# A nanobody against a HIRAN domain-containing protein

Our target was a HIRAN domain-containing protein from Coriobacteriia.

Target sequence: MECRTRYIADFDIAGMRYWDGATVLSALKVGEGLSLVAESDNAADPDAVAIYRDGVKLGYVPRSENGIVSQLLHFGHRDVLECRILKVDPAADTWKQVRVGLYVTDKTAGK

Starting nanobody, numbered sequentially along the chain: DVQLVESGGGLVQPGGSLRLSCAASESIDDILLIAWYRQGPGEQRELVAVISSLGYTNYADSVKGRFTISRDNAKNMVYLLMSNLRPEDTAVYYCNRALREPWGQGTQVTVSS

Backbone model:
Amino acid sequence: MECRTRYIADFDIAGMRYWDGATVLSALKVGEGLSLVAESDNAADPDAVAIYRDGVKLGYVPRSENGIVSQLLHFGHRDVLECRILKVDPAADTWKQVRVGLYVTDKTAGK
Amino acid sequence: DVQLVESGGGLVQPGGSLRLSCAASESIDDILLIAWYRQGPGEQRELVAVISSLGYTNYADSVKGRFTISRDNAKNMVYLLMSNLRPEDTAVYYCNRALREPWGQGTQVTVSS
């Protein structure tokens, strides 16, 4: 069975200055995979989706982009979502330092 | 589905240059990450270079300053320009969508000592 991949969106990680992202910025690399975690109990935004690296919260999927991702996670489709780093720029303003891409992929091979 | 086919390998002398090509069967506009890997005899496959859809790159320390990855979305091609080649660069080189199965057949690069 062939692996299929479809682009969803790309964006800068939101809120990095408020979380532990600054502590790991120098270790982030283009191409690295990150974890998406729905925060359905987030009072400010029930569609909030946090972005993690090895248990370290980096920030969030921007509100303008989180709708489809939140829905996919809500229905348990975590395994078909990939979040990968497209840009790391430590010299940029904090809201522009890390850009990621999201896509859905066929996790195939009977799973 | 997008297939990536490697070509351009060959025999080259130390200090020489070689350009590898990665031809995609479909548009690469939506492929966020494309990377070159290599595997020497009896070794594990290792990342050589990666390029994002935004043109940002990352290189293995062993090839920084000598290798350049680039992409040409209009031609559905990704390239690896290898300069100042060393015997240690001898390997089968693979183009892939960042660790995704299946791997292609690769293209052999041999740097004669």

Every structure and binding change you will meet here is a computer's prediction, and none was observed in an experiment.

## CDR3 and its neighboring loops

We began with I34L and E101T in the nanobody, and computed binding went up. Position 34 had no steady target contact with either side chain. In CDR3, Glu101 had grazed the target's Cys3, while threonine made no lasting contact. But nearby, the binder's Leu99 now settled against target Arg84 and Tyr103, so the benefit may have been indirect. With both substitutions, this became the current lead.

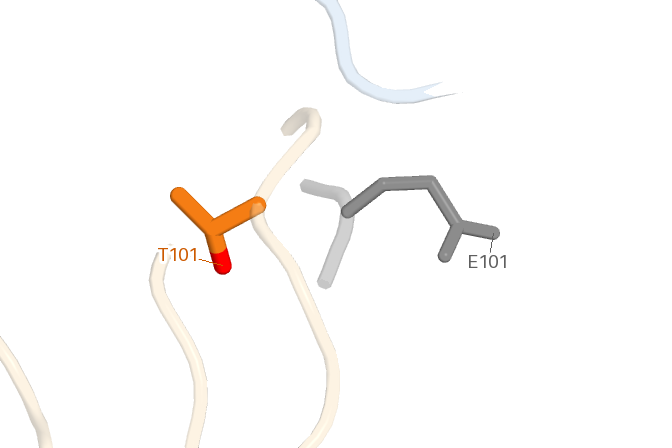
E101T, with the old binder laid onto the new pose and no target residue near enough to draw; close-ups show old side chains in gray, new ones in orange and target residues in blue. Each close-up shows one of several predicted models, with close polar atoms joined by dashes; the description keeps to bonds found in a majority of the models.

The next step, L32I with S52G, was predicted to diminish binding sharply, and the model could not place the variant reliably. In CDR1, Leu32 had rested against the target's Tyr7, Leu86 and Tyr103. In CDR2, Ser52 had touched target Leu86 and hydrogen-bonded to its backbone. Glycine has no hydroxyl for that bond, and isoleucine branches closer to the backbone than leucine does. Either could have mattered, and we kept neither.

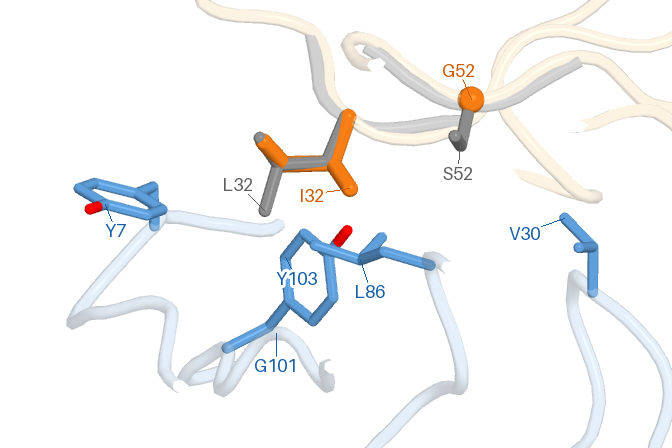
L32I and S52G laid onto the earlier pose, near target Tyr7, Leu86 and Tyr103.

With S52L and R100H, computed binding fell steeply, again without a trustworthy pose. Leucine could not supply the hydrogen bond of the binder's Ser52. Arg100 had lain against target Cys3 and formed a salt bridge with Glu82, which the shorter, mostly neutral histidine would struggle to match. The current lead stood.

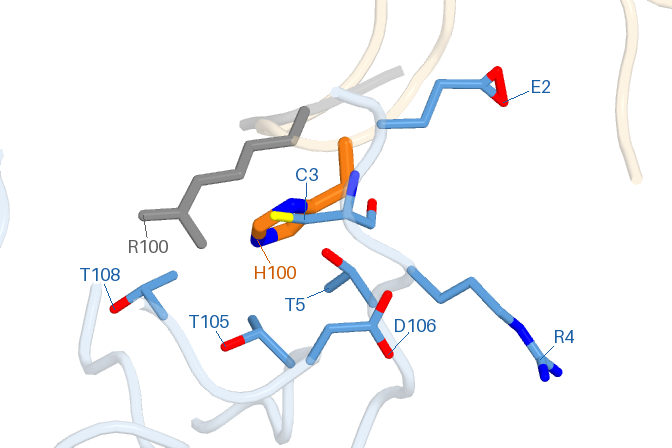
R100H laid onto the earlier pose, near target Cys3, Arg4 and Thr5.

Then came D30S and R100Y, which were expected to enhance affinity. Position 30 had no stable contact before or after. Notice that the binder's Arg100, for all its salt bridge, had also sat near the like charge of target Lys111. Tyrosine gave up both interactions, leaning instead on target Thr5 and hydrogen-bonding to its backbone. The binder's Leu99 gained a backbone hydrogen bond to Thr5 too. A neutral ring plausibly suited this patch of mixed charges, though we cannot separate the two substitutions. Both went into the current lead.

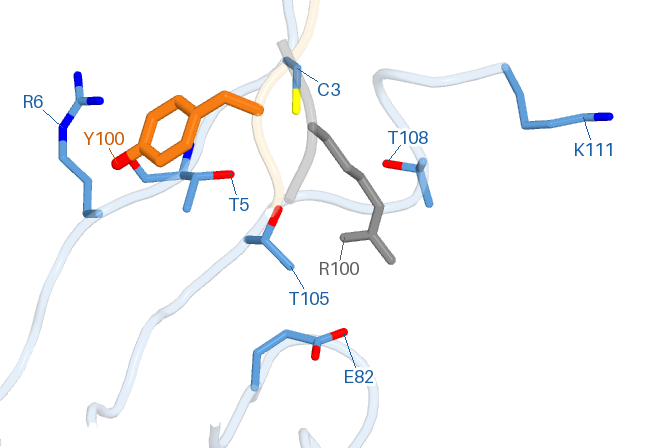
R100Y beside target Cys3, Thr5, Glu82 and Lys111.

## CDR1 and CDR2 around target Leu86

For L33Q with Y56Q, the prediction was a large loss of binding, with no dependable placement on the target. The binder's Leu33 had nestled against target Gly31, Arg84 and Leu86, and its Tyr56 had lain along target Lys87. Arginine and lysine have long hydrocarbon stems that leucine or an aromatic ring can cover. Polar glutamines may have covered them poorly, and the pair was dropped.

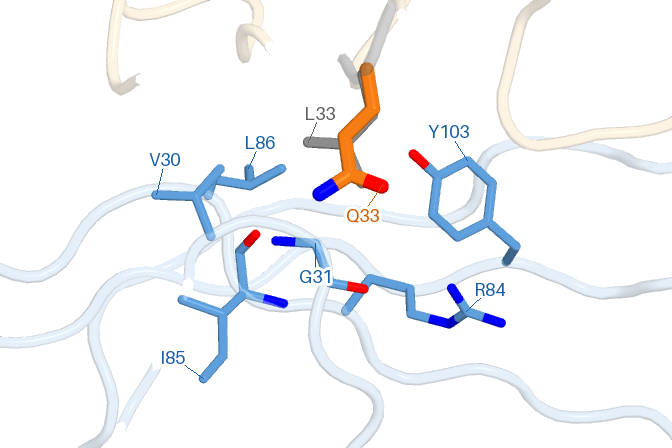
L33Q laid onto the earlier pose, near target Gly31, Arg84 and Leu86.

D29S left computed binding essentially unchanged. Neither aspartate nor serine at this CDR1 position engaged the target steadily. The binder's Pro102 picked up a contact with target Cys3, to no evident advantage, so the current lead kept Asp29.

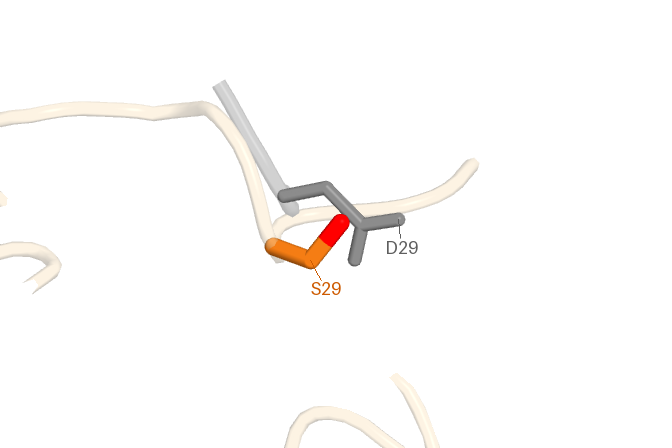
D29S, with no target residue close enough to be drawn.

Together, L54F and Y56R were expected to reduce affinity greatly, and the pose became uncertain. The binder's Leu54 had sat against target Lys87 and Arg99, with Tyr56 also on Lys87. Phenylalanine may have been too bulky, or the new arginine may have been repelled by these positive neighbors. We left both behind.

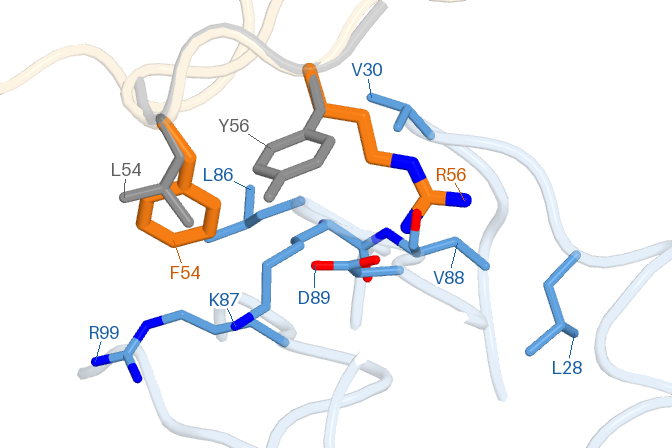
Y56R and L54F laid onto the earlier pose, near target Lys87, Asp89 and Arg99.

V50K, on its own, sent computed binding far down. The binder's Val50 had met the target's Val30, one small hydrophobic side chain against another. There was no reliable structure for the variant, but a long, charged lysine probably fitted badly there. Valine stayed.

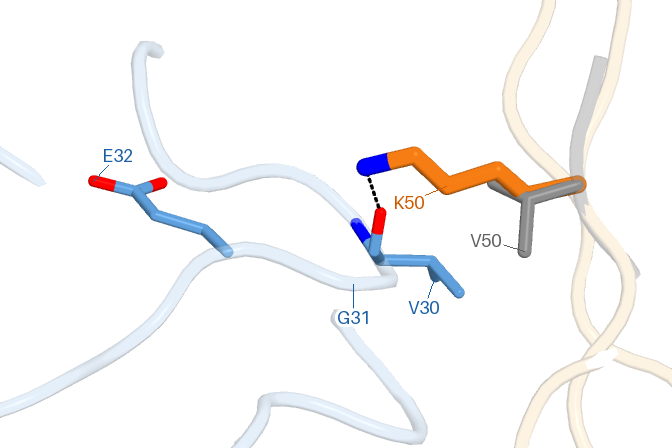
V50K near target Val30, Gly31 and Glu32.

S52K was predicted to diminish binding severely, leaving the model unsure where the nanobody belonged. Here the binder's Ser52 was changed alone, so we can say that this position mattered. Glycine, leucine and lysine had all now appeared in steep losses. The simplest inference is that the site needed a small side chain able to hydrogen-bond to the backbone of target Leu86, so serine remained.

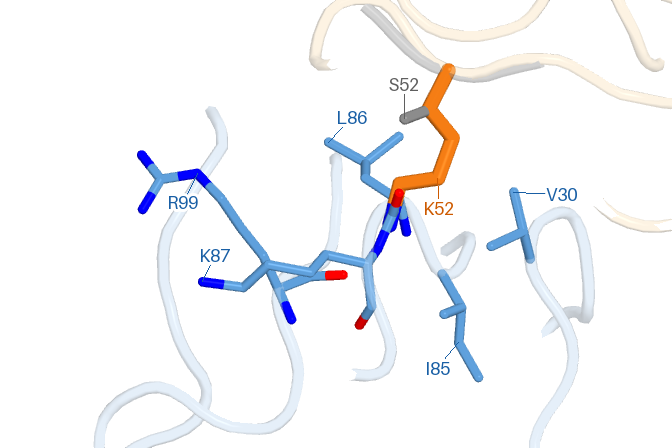
S52K laid onto the earlier pose, near target Ile85, Leu86 and Lys87.

When we combined L32M and L33K, computed binding dropped heavily and no convincing complex emerged. Both binder leucines had touched target Leu86, with Leu32 also reaching Tyr7 and Tyr103, and Leu33 reaching Gly31 and Arg84. Methionine is more flexible than leucine, and lysine would bring a positive charge toward Arg84. Either might have disturbed the patch, and the current lead kept its leucines.

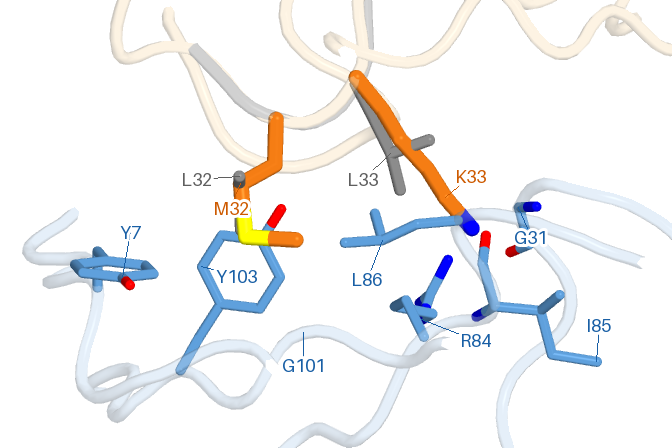
L33K and L32M laid onto the earlier pose, near target Tyr7, Arg84, Leu86 and Tyr103.

## Contacts along the target's strands

L99N was expected to reduce affinity. The binder's Leu99 had spread across target Glu82, Arg84 and Tyr103 while its backbone hydrogen-bonded to Thr5. Asparagine only brushed Arg84. Elsewhere in the binder, Tyr100 lost its hydrogen bond to target Thr5, and Ala98 gained a backbone bond to target Arg84. That new bond apparently could not make up for the lost nonpolar coverage, so we kept leucine.

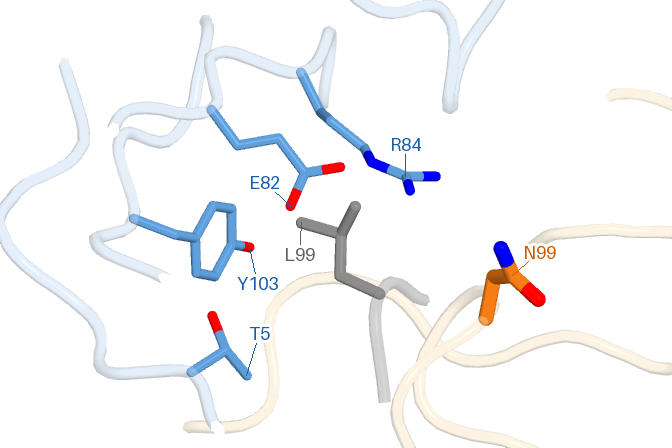
L99N beside target Thr5, Glu82, Arg84 and Tyr103.

With L54D, computed binding plunged, and the model found no pose it could trust. You might expect aspartate to suit the target's Lys87 and Arg99. But the binder's Leu54 had probably been covering their nonpolar stems, something a short, charged side chain does poorly. Given the earlier phenylalanine variant, shape may have counted as well. Leu54 stayed.

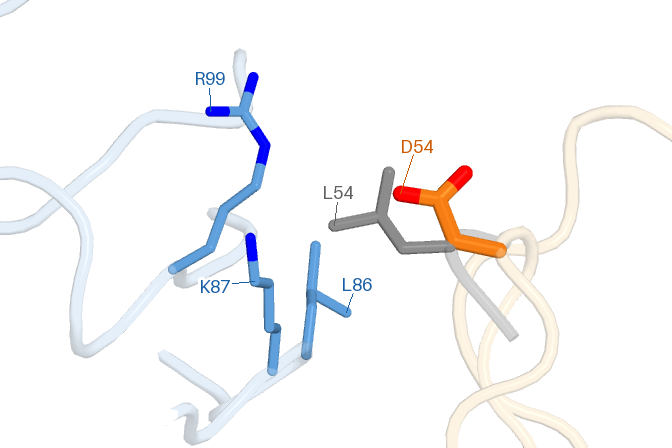
L54D near target Leu86, Lys87 and Arg99.

A98M was predicted to boost binding. The binder's Ala98 had made no steady contact, whereas the longer methionine reached target Gly31. Glycine has no side chain, so it leaves backbone exposed for a flexible, nonpolar partner to lie against, and that likely explains the gain. The binder's Tyr100 lost its hydrogen bond to target Thr5 here too, which suggests that bond was dispensable. Met98 joined the current lead.

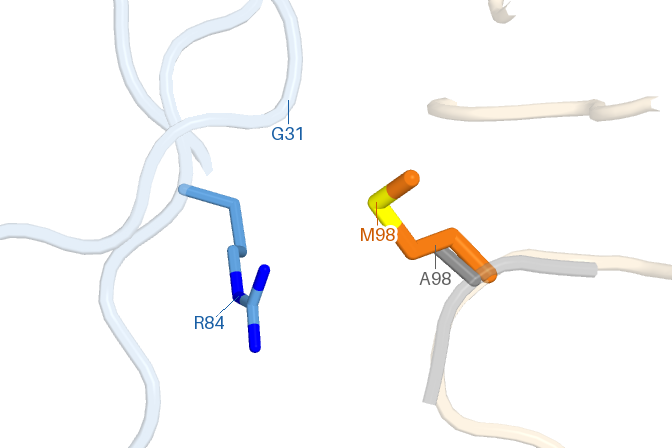
A98M beside target Gly31 and Arg84.

## The surface from Gly31 to Val88

Y56Q with M98S brought computed binding down a long way. The binder's Gln56 actually touched more than tyrosine had, adding target Val30 and Val88 to Lys87 and hydrogen-bonding to the Val88 backbone. Meanwhile, serine at binder position 98 lost methionine's contact with target Gly31. We cannot apportion the loss, but the added contacts did not rescue the pair, and neither substitution was retained.

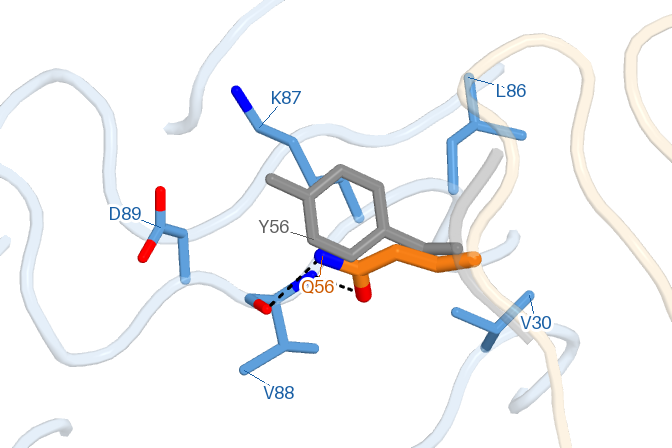
Y56Q beside target Val30, Lys87 and Val88.

The pairing of L33I and T101Y was expected to reduce affinity substantially. The binder's Ile33 held on to target Arg84 and Leu86 but no longer reached Gly31. Its Thr101 had only skimmed target Glu2 and Cys3, whereas Tyr101 pressed against Thr5 and hydrogen-bonded to its backbone. The binder's Leu99 also gained side-on contact with Thr5, while Tyr100 came away from it. These trades do not readily explain so large a loss, and the current lead was unchanged.

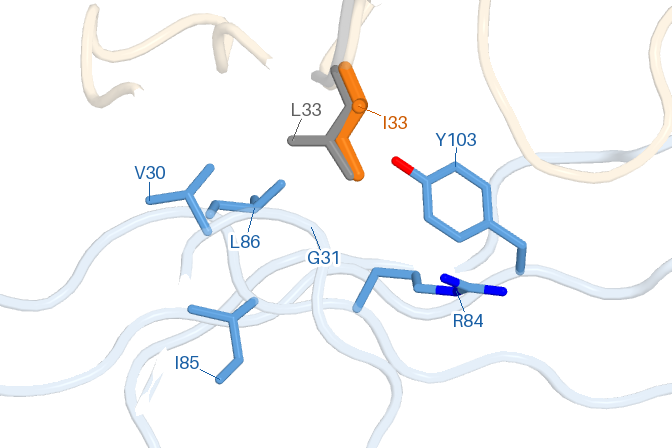
L33I beside target Gly31, Arg84 and Leu86.

S52L and Y56I were predicted to diminish binding drastically, with no credible pose. Once again the binder lost the serine hydroxyl that bonded to the backbone of target Leu86. It also traded the broad ring on target Lys87 for a shorter, branched side chain. The result fitted what we had seen at both positions, and we discarded the pair.

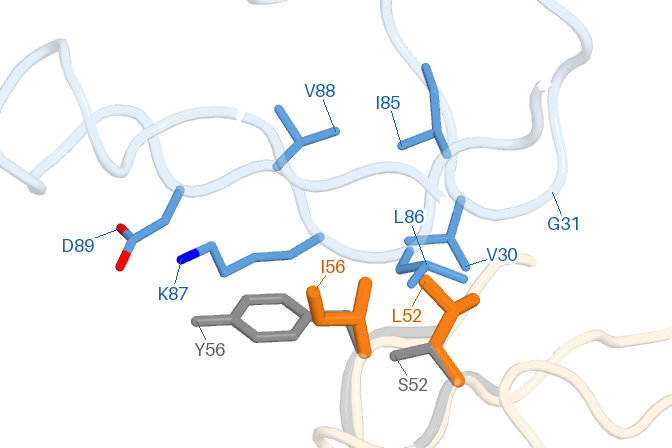
Y56I and S52L laid onto the earlier pose, near target Val30, Leu86 and Lys87.

With L33Y and T101S, computed binding went down markedly. The binder's Tyr33 kept leucine's partners, added target Ile85 and Tyr103, and hydrogen-bonded to the backbone of Arg84. Ser101 lost threonine's faint touch on target Glu2 and Cys3. Elsewhere, the binder's Leu32 came off target Asp10, and its Tyr100 came off target Thr5. The larger ring may have gained contacts at its neighbors' expense, although it was not tested alone. Neither substitution was kept.

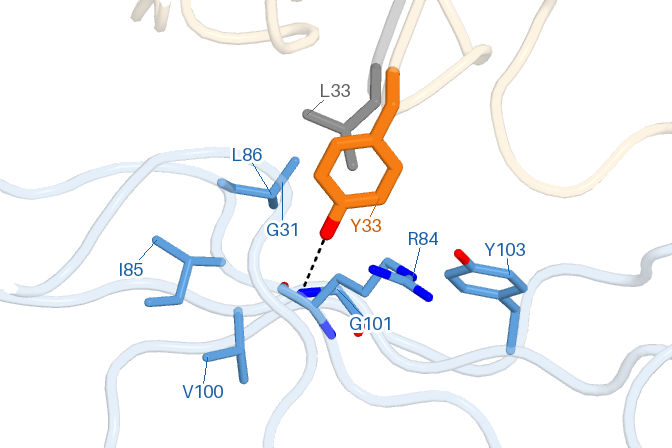
L33Y beside target Gly31, Arg84, Ile85, Leu86 and Tyr103.

## The interface as a whole

The best design carried D30S, I34L, A98M, R100Y and E101T. Its computed binding was far above that of the starting nanobody, and its interface was modelled with confidence.

Final sequence: DVQLVESGGGLVQPGGSLRLSCAASESIDSILLLAWYRQGPGEQRELVAVISSLGYTNYADSVKGRFTISRDNAKNMVYLLMSNLRPEDTAVYYCNRMLYTPWGQGTQVTVSS

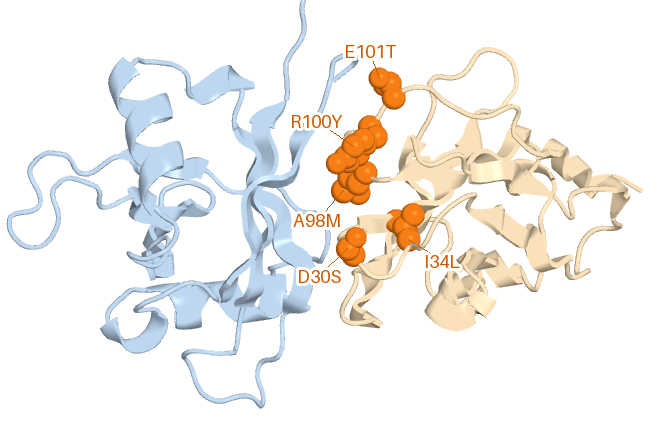
The whole final complex, with the target in pale blue, the binder in pale orange and side chains that differ from the start as orange spheres.

So what did this target want? The predictions favored nonpolar coverage of its strands, including the stems of charged residues. In CDR1, that meant Leu32 against target Tyr7, Asp10 and Leu86, and Leu33 against target Gly31, Arg84 and Leu86. In CDR2, they favored compact Val50 on target Val30, small Ser52 bonded to the target's Leu86 backbone, Leu54 across target Lys87 and Arg99, and aromatic Tyr56 on that same lysine. The binder's Asn58, never varied, lay against target Lys29 and Val30.

In CDR3, the predictions favored a long nonpolar Met98 reaching target Gly31, Leu99 covering target Glu82, Arg84 and Tyr103, and neutral Tyr100 on target Thr5. The evidence was clearest at binder positions 50, 52, 54, 98 and 99, each of which was changed alone.

They argued against lysine at binder position 50 or 52, aspartate at 54 and asparagine at 99, and, from paired substitutions only, against replacing Leu32, Leu33 or Tyr56. Above all, avoid giving up a well-fitted hydrophobic side chain just to add a charge or a hydrogen bond.